Biochemist: The target is a lytic transglycosylase from Enterobacterales: CFIHVIRDKGWVRVSFLDDDLKEFLLYSFKLLDNGTLFLSMAVHREFAKNGERGVGFLNVSSGTTYLFNEDGNTIVREESFEPHVLEESQTVTDISGNYDHFPEFGHYESLIRIER

The starting minibinder is: GPIELRFEYIIDVEDLDDDELEEELEEVFEEYEEIILEYLDVDEDDVEDFLGEVMEKVLNGDFNFALPAKKAPMAVEVLKNDDLIFITLYIEVN

Structure prediction before any mutation:
Amino acid sequence: CFIHVIRDKGWVRVSFLDDDLKEFLLYSFKLLDNGTLFLSMAVHREFAKNGERGVGFLNVSSGTTYLFNEDGNTIVREESFEPHVLEESQTVTDISGNYDHFPEFGHYESLIRIER
Amino acid sequence: GPIELRFEYIIDVEDLDDDELEEELEEVFEEYEEIILEYLDVDEDDVEDFLGEVMEKVLNGDFNFALPAKKAPMAVEVLKNDDLIFITLYIEVN
């Protein structure tokens, strides 16, 4: 798991890697005016079997991007690559699990949760 | 065996107008073209067409996509989170 923090811009990104070090899940948080973090974007990726298309990102077969708003309105973009198709939809999701606090160095337990 | 290289630029678009955003993108893609030509044996015109397609999508306000190249082992992903645009170049080298 990688955590990228840009304190000056109020931005935190958590990358979850599989056993082949491919990023299958990405959580991107923005800093709200009240000082808490809100998970505003998540990207979930699937990869082709046995690395047949490449050793990393190039082996991606599909991806889903969730763009969350604090009112629960969520844009879902689904992208696949054989053939290349992009579909976008809108739904309402439970965002109660999207909130977190800005991390102190070494204290990342809440941010690295896969389940939200 | 092959390895994958990852290059990422972050553009903060808060308070940028369309012309300023275009200038930032041109600088990023000039650097990405140099990187691609350094690591891959690929026609410069094909790289320009590929990056031009990405730039056109971003300038038209299309974000949160990935574009794999058809003629080389490379891809660009553009993600936008609030006022931050992440432009990531992936290259596979042997």
């Amino acid at each position: 798991c990688f955590i990228h923090v840009i304190r000056d811009k109020g931005w935190v990104r958590v990358s979850f890697l599989d056993d082949d070090l491919k990023e299958f899940l990405l959580y991107s948080f923005k800093l709200l005016d009240n000082g808490t973090l809100f998970l505003s974007m998540a990207v979930h990726r699937e990869f082709a079997k046995n690395g047949e298309r490449g050793v990393g990102f190039l082996n991606v077969s599909s991806g889903t991007t969730y763009l969350f708003n604090e009112d629960g309105n969520t844009i879902v973009r689904e992208e696949s690559f054989e053939p290349h198709v992009l579909e976008e939809s809108q739904t309402v999701t439970d965002i109660s699990g999207n909130y977190d606090h800005f991390p102190e160095f070494g204290h990342y337990e809440s941010l690295i949760r896969i389940e939200r | 065996g092959p390895i994958e290289l990852r290059f990422e630029y972050i553009i903060d678009v808060e308070d940028l107008d369309d012309d300023e955003l275009e200038e930032e993108l041109e600088e990023v893609f000039e650097e990405y073209e140099e990187i691609i030509l350094e690591y891959l044996d690929v026609d410069e015109d094909d790289v320009e067409d590929f990056l031009g397609e990405v730039m056109e999508k971003v300038l038209n306000g299309d974000f949160n996509f990935a574009l794999p190249a058809k003629k080389a082992p490379m891809a660009v992903e553009v993600l936008k989170n609030d006022d931050l645009i992440f432009i990531t170049l992936y290259i596979e080298v042997n």

Structural biologist: Every structure and outcome we discuss is computed, not measured.

Biochemist: In the binder, Phe63 makes a backbone hydrogen bond to target Arg77, Leu67 grazes target His84, and Pro68 rests on target Phe81. With Phe63Tyr, Leu67Met and Pro68Val, is binding stronger or weaker?

Structural biologist: Neither; it is predicted to be about equivalent, so the start remains our parent sequence, the one we build on. Tyr63 and Val68 preserve the old contacts, which may explain the tie, while Met67 finds no steady partner.

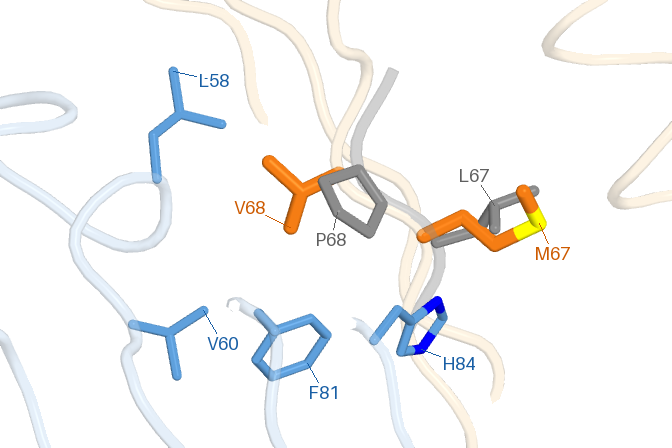
Pro68Val and Leu67Met near target Phe81 and His84, with old side chains gray, new ones orange and target residues blue. Throughout, dashed lines are the polar contacts of just the one model drawn; some don't hold up in repeat predictions, and the text doesn't count them.

Biochemist: Glu8 forms a salt bridge with target Arg13, which Phe86 brushes, and Leu79 lies against target Met41 and Val43. Is the binder improved by Glu8Tyr, Leu79Phe and Phe86Met?

Structural biologist: It appears not; predicted binding worsens greatly. Phe79 and Met86 both reach target Trp11, and Tyr8 meets target His4. The extra packing may not repay the lost salt bridge.

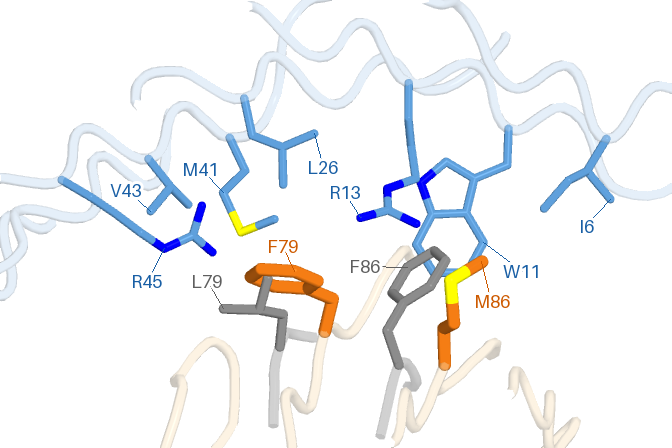
Leu79Phe and Phe86Met beside target Trp11, Arg13, Met41 and Val43.

Biochemist: Ala66 sits against target Phe57 and Phe81, while Phe65 and Pro73 skim target Glu79 and Leu58, respectively. Would Phe65His, Ala66Arg and Pro73Arg be a step backward?

Structural biologist: Yes, modelled binding worsens. His65 meets target Arg77, and Arg66 hydrogen-bonds to the backbone of target Phe57, but binder Ala75 loses that residue. A long, charged side chain may suit this hydrophobic patch poorly.

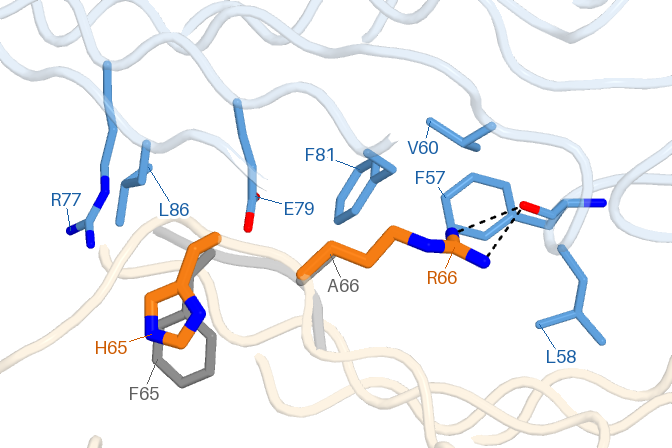
Ala66Arg and Phe65His near target Phe57, Arg77 and Phe81.

Biochemist: On the binder's third strand, Met74 grazes target Leu58 and Asn81 hydrogen-bonds to target Ser40; loop residue Asp82 just reaches target Lys30. Do Met74Ile, Asn81Asp and Asp82Leu make a stronger binder or a weaker one?

Structural biologist: A stronger one, by prediction, and this becomes the parent sequence. Asp81 bonds to both target Ser28 and Ser40, Leu82 leans on target Lys30, and Ile74 stays peripheral. Carboxylates accept hydrogen bonds well and leucine suits lysine's hydrocarbon stem, so either could contribute.

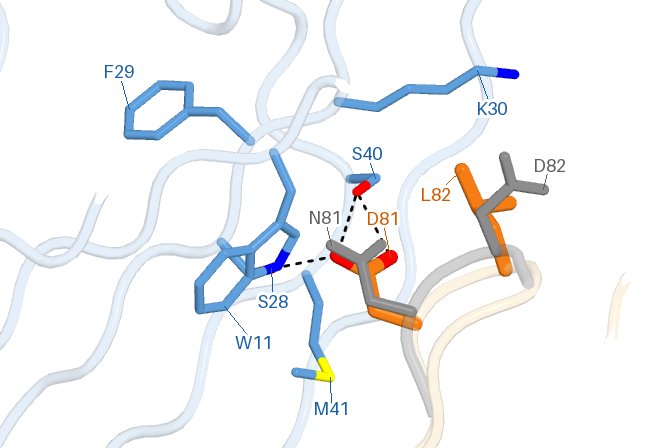
Asn81Asp and Asp82Leu beside target Ser28, Lys30 and Ser40.

Biochemist: Ile3 and Glu20 have no steady target contact, and Pro68 touches target Phe81. Is the design improved by Ile3Val, Glu20Asp and Pro68Leu?

Structural biologist: It appears not; computed binding is much weaker. Leu68 adds target Phe57 and Val60, but the binder shifts, losing a salt bridge and a backbone hydrogen bond to target Arg77. Those losses may outweigh the gain.

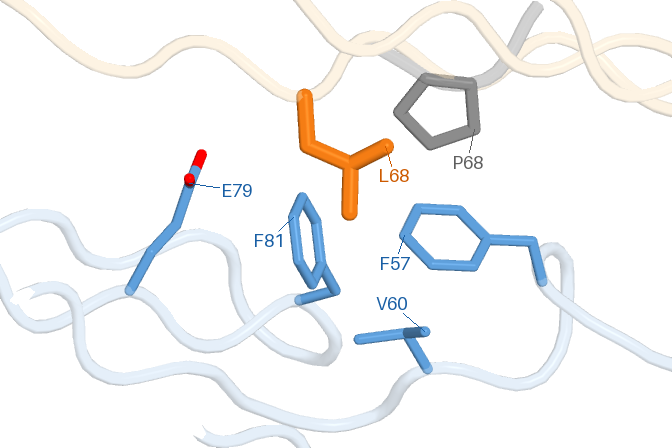
Pro68Leu near target Phe57, Val60 and Phe81, with the old binder laid onto the new pose.

Biochemist: On the fourth strand, Phe86 contacts target Trp11, Tyr90 contacts target Phe57, and Glu92 bonds to the backbone of target Val55. Would Phe86Leu, Tyr90Lys and Glu92Gln be a step backward?

Structural biologist: Yes, a large one in the predictions. The binder cannot be placed reliably, so its new contacts are unknown. Removing aromatic rings plausibly costs important packing.

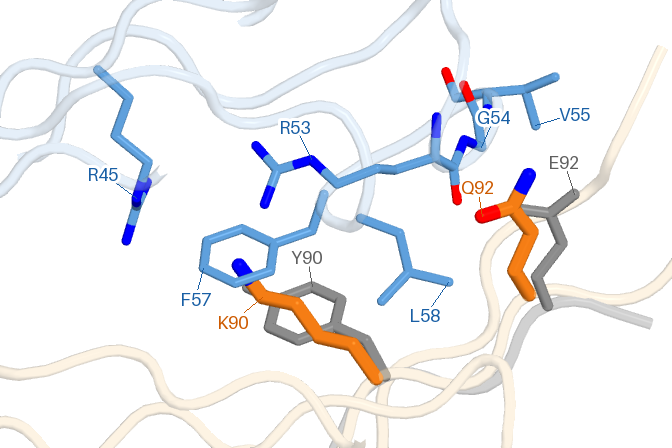
Glu92Gln and Tyr90Lys near target Val55 and Phe57, with the variant laid onto the earlier pose.

Biochemist: Glu4 lies against target Gly56 and bonds to the backbone of target Phe57; Leu67 and Ile74 make only glancing contacts. Is binding stronger or weaker with Glu4Phe, Leu67Ala and Ile74Val?

Structural biologist: Far weaker, as modelled. Phe4 still touches target Phe57, the shortened side chains lose contact, and the binder shifts. Phenylalanine cannot supply glutamate's hydrogen bond, which may be part of the cost.

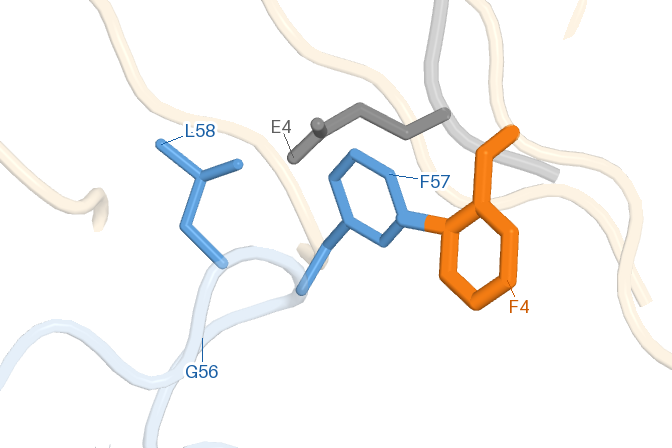
Glu4Phe beside target Gly56, Phe57 and Leu58.

Biochemist: Phe63 bonds through its backbone to target Arg77, Ile74 brushes target Leu58, and Asp81 bridges target Ser28 and Ser40. Do Phe63Glu, Ile74Phe and Asp81Thr improve the binder?

Structural biologist: It appears not; predicted binding worsens. Glu63 loses its contact, Phe74 remains marginal, and Thr81 holds target Ser40 but not Ser28. The missing hydrogen bonds are a likely cause.

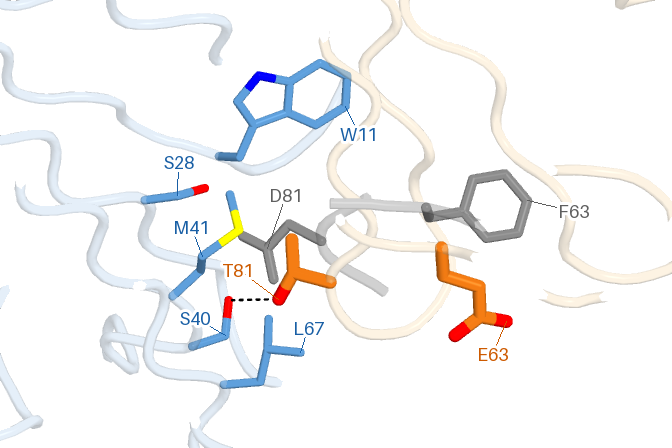
Asp81Thr and Phe63Glu with target Ser28, Ser40, Met41 and Leu67.

Biochemist: Leu84 and Phe86 rest on target Trp11, while Glu92 engages target Gly54, Val55 and Leu58. Would Leu84Val, Phe86Met and Glu92Lys set the design back?

Structural biologist: Yes, computed binding falls sharply. Met86 keeps target Trp11, but Val84 loses it, and Lys92 merely grazes target Leu58. Shorter reach at 84 and a lost hydrogen bond at 92 could both matter.

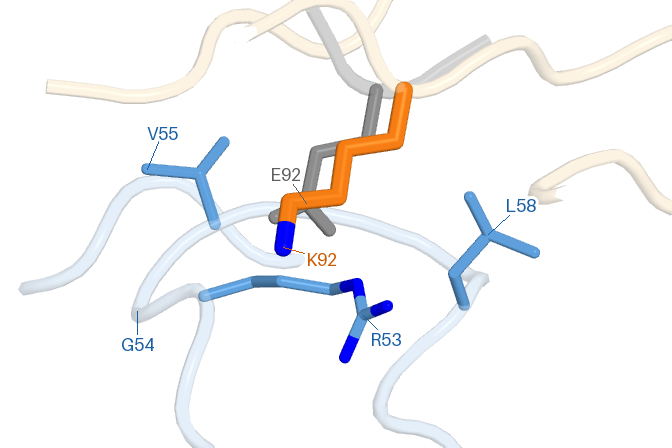
Glu92Lys near target Gly54, Val55 and Leu58.

Biochemist: Phe63 bonds to target Arg77, Phe65 skims target Glu79 and Leu86, and Phe86 meets target Trp11. Is the Phe63Leu, Phe65Leu and Phe86Met design stronger or weaker than the parent sequence?

Structural biologist: Much weaker, by prediction. Met86 adds target Arg13, but the binder moves and its hold on target Arg77 loosens, with both leucines making only faint contact. The rings may help position the binder's strands.

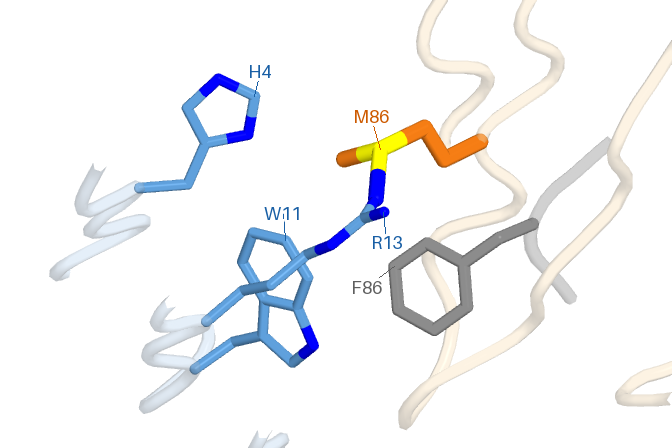
Phe86Met beside target His4, Trp11 and Arg13.

Biochemist: Helix residue Asp19 has no steady target contact, Asp81 bridges the target serines, and Leu82 leans on target Lys30. Do Asp19Glu, Asp81Asn and Leu82Gly help?

Structural biologist: It appears not; modelled binding is far worse. Asn81 keeps both serine bonds, but Gly82 loses the lysine. Lost packing, a floppier loop or the missing charge at 81 could be responsible.

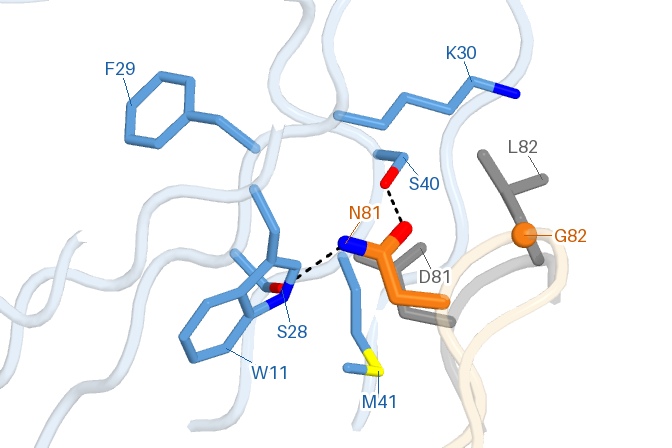
Asp81Asn and Leu82Gly near target Ser28, Lys30 and Ser40.

Biochemist: Tyr9 in the first strand, Leu25 in the first helix and Ala72 in a loop all lack steady target contacts. Would Tyr9Glu, Leu25Ala and Ala72Leu be a step backward?

Structural biologist: No, a predicted step forward, giving a new parent sequence. None of the replacements engages the target, although Asp81 gains a hydrogen bond to target Trp11 and Leu82 reaches target Ser40. Direct contacts don't explain how these substitutions help.

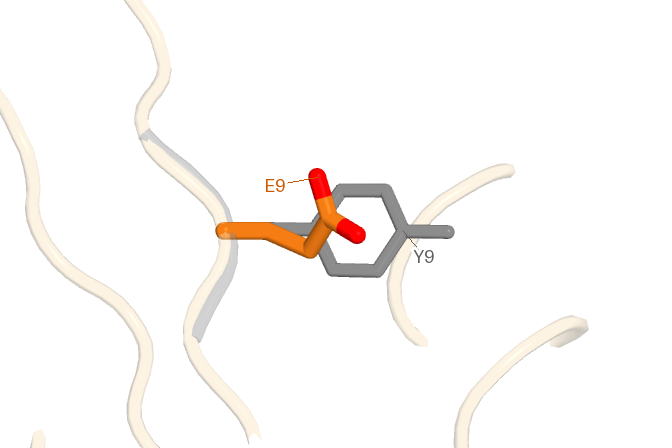
Tyr9Glu, with no target residue close enough to draw.

Biochemist: Ala66 nestles against target Phe57 and Phe81, Asp81 bonds to target Trp11, Ser28 and Ser40, and Phe86 now touches target Ile6 and Arg13. Do Ala66Gly, Asp81Tyr and Phe86Trp strengthen or weaken binding?

Structural biologist: They are predicted to weaken it greatly. Trp86 adds target His4, but Gly66 loses the aromatic contacts and Tyr81 hydrogen-bonds only to target Ser28. Added bulk seems a poor trade for those interactions.

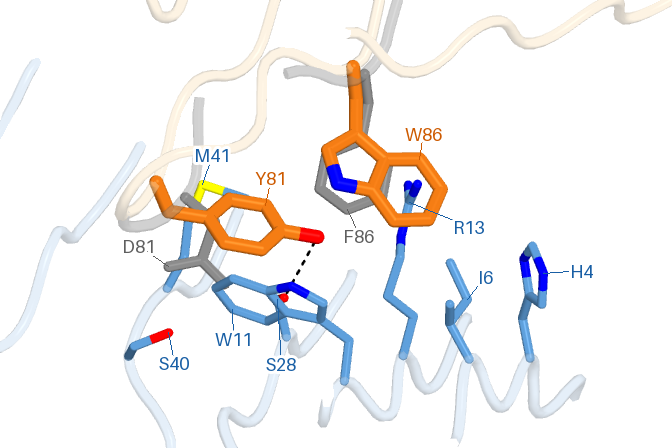
Asp81Tyr and Phe86Trp among target His4, Trp11, Arg13 and Ser28.

Biochemist: Pro2 touches target Val55, Pro68 touches target Phe81, and Leu82 sits among target Trp11, Lys30 and Ser40. Is the binder improved by Pro2Tyr, Pro68Glu and Leu82Glu?

Structural biologist: It appears not; computed binding is far worse, and no dependable arrangement emerges. Placing charges where nonpolar side chains pack may be costly, even beside a lysine.

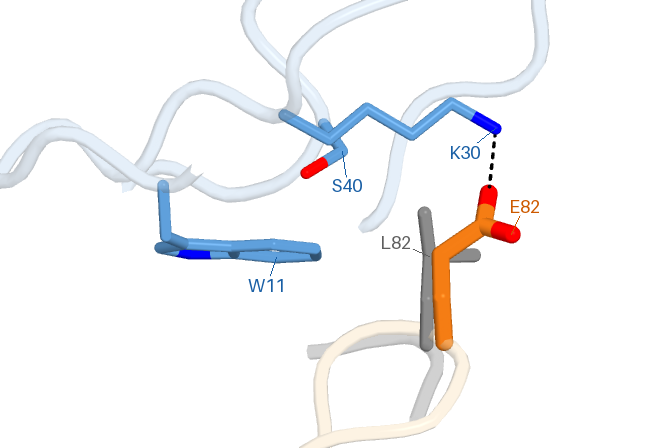
Leu82Glu near target Trp11, Lys30 and Ser40.

Biochemist: Ile3 grazes target Val55, Ile10 skims target His4 and Ile6, and Pro68 rests on target Phe81. Would Ile3Val, Ile10Ser and Pro68Leu be a step backward?

Structural biologist: No, predicted binding improves, and this becomes the parent sequence. Val3 stays marginal and Ser10 loses contact, while Leu68 spans target Leu58, Val60 and Phe81, plausibly filling out that hydrophobic patch. Ile3Val and Pro68Leu fare badly alongside Glu20Asp in the earlier parent sequence, so context appears to matter.

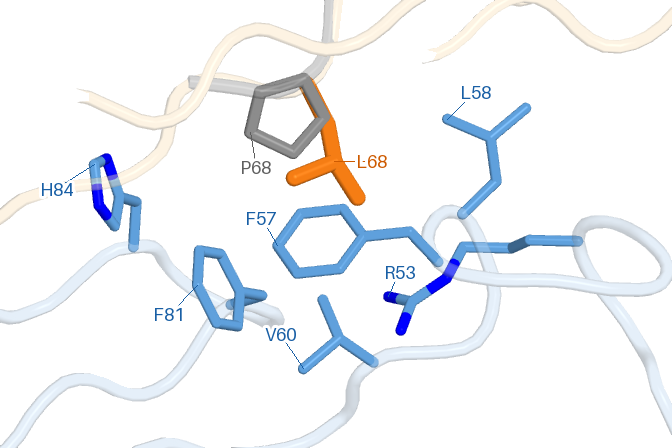
Pro68Leu beside target Leu58, Val60 and Phe81.

Biochemist: Ala66 fits against target Phe57 and Phe81, Ile74 brushes target Leu58, and Phe86 lies on target Arg13. Is the design stronger or weaker with Ala66Met, Ile74Met and Phe86Trp?

Structural biologist: Far weaker, as modelled, with too uncertain a placement to assign contacts. Crowding at 66 or 86 is a possible reason.

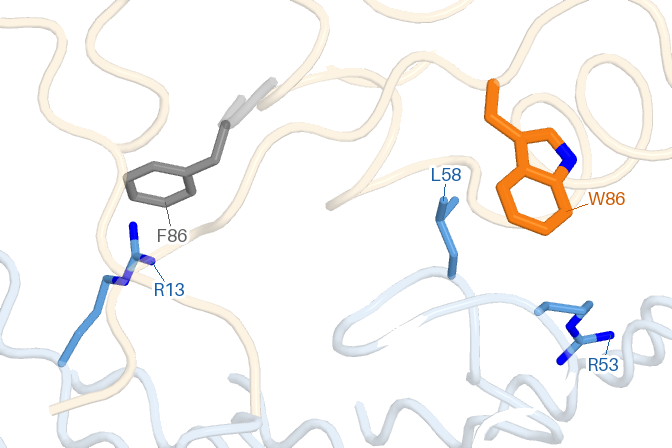
Phe86Trp with target Arg13, Arg53 and Leu58, the variant laid onto the earlier pose.

Biochemist: Which design is best overall?

Structural biologist: The one carrying Ile3Val, Tyr9Glu, Ile10Ser, Leu25Ala, Pro68Leu, Ala72Leu, Met74Ile, Asn81Asp and Asp82Leu. It has a confidently modelled interface and is predicted to bind far better than the start: GPVELRFEESIDVEDLDDDELEEEAEEVFEEYEEIILEYLDVDEDDVEDFLGEVMEKVLNGDFNFALLAKKLPIAVEVLKDLDLIFITLYIEVN

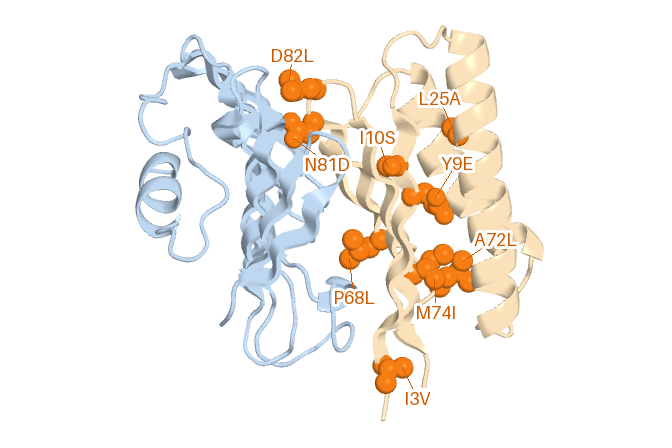
The final complex, with the target pale blue, the binder pale orange and side chains that differ from the start as orange spheres.

Biochemist: What does this target want from a binder?

Structural biologist: The predictions favor backbone hydrogen bonds from binder positions 63, 64 and 66 to target Arg77, Glu79 and His84. They favor covering the target's hydrophobic patch around Phe57 and Phe81 with a small Ala66, an aromatic Tyr90 and, in a suitable context, Leu68, bordered by Glu4 and Glu92. Asp81 suits the target serines, with leucines at 79, 82 and 84 packing nearby, while Glu8 and Glu77 pair with target Arg13 and Arg45.

They disfavor resizing Ala66, replacing Phe86, putting glutamate at 68 and 82, or loosening the hold on target Arg77. Because the substitutions come in groups, each preference is an inference, but extra packing repeatedly fails to compensate when hydrogen bonds and salt bridges are lost.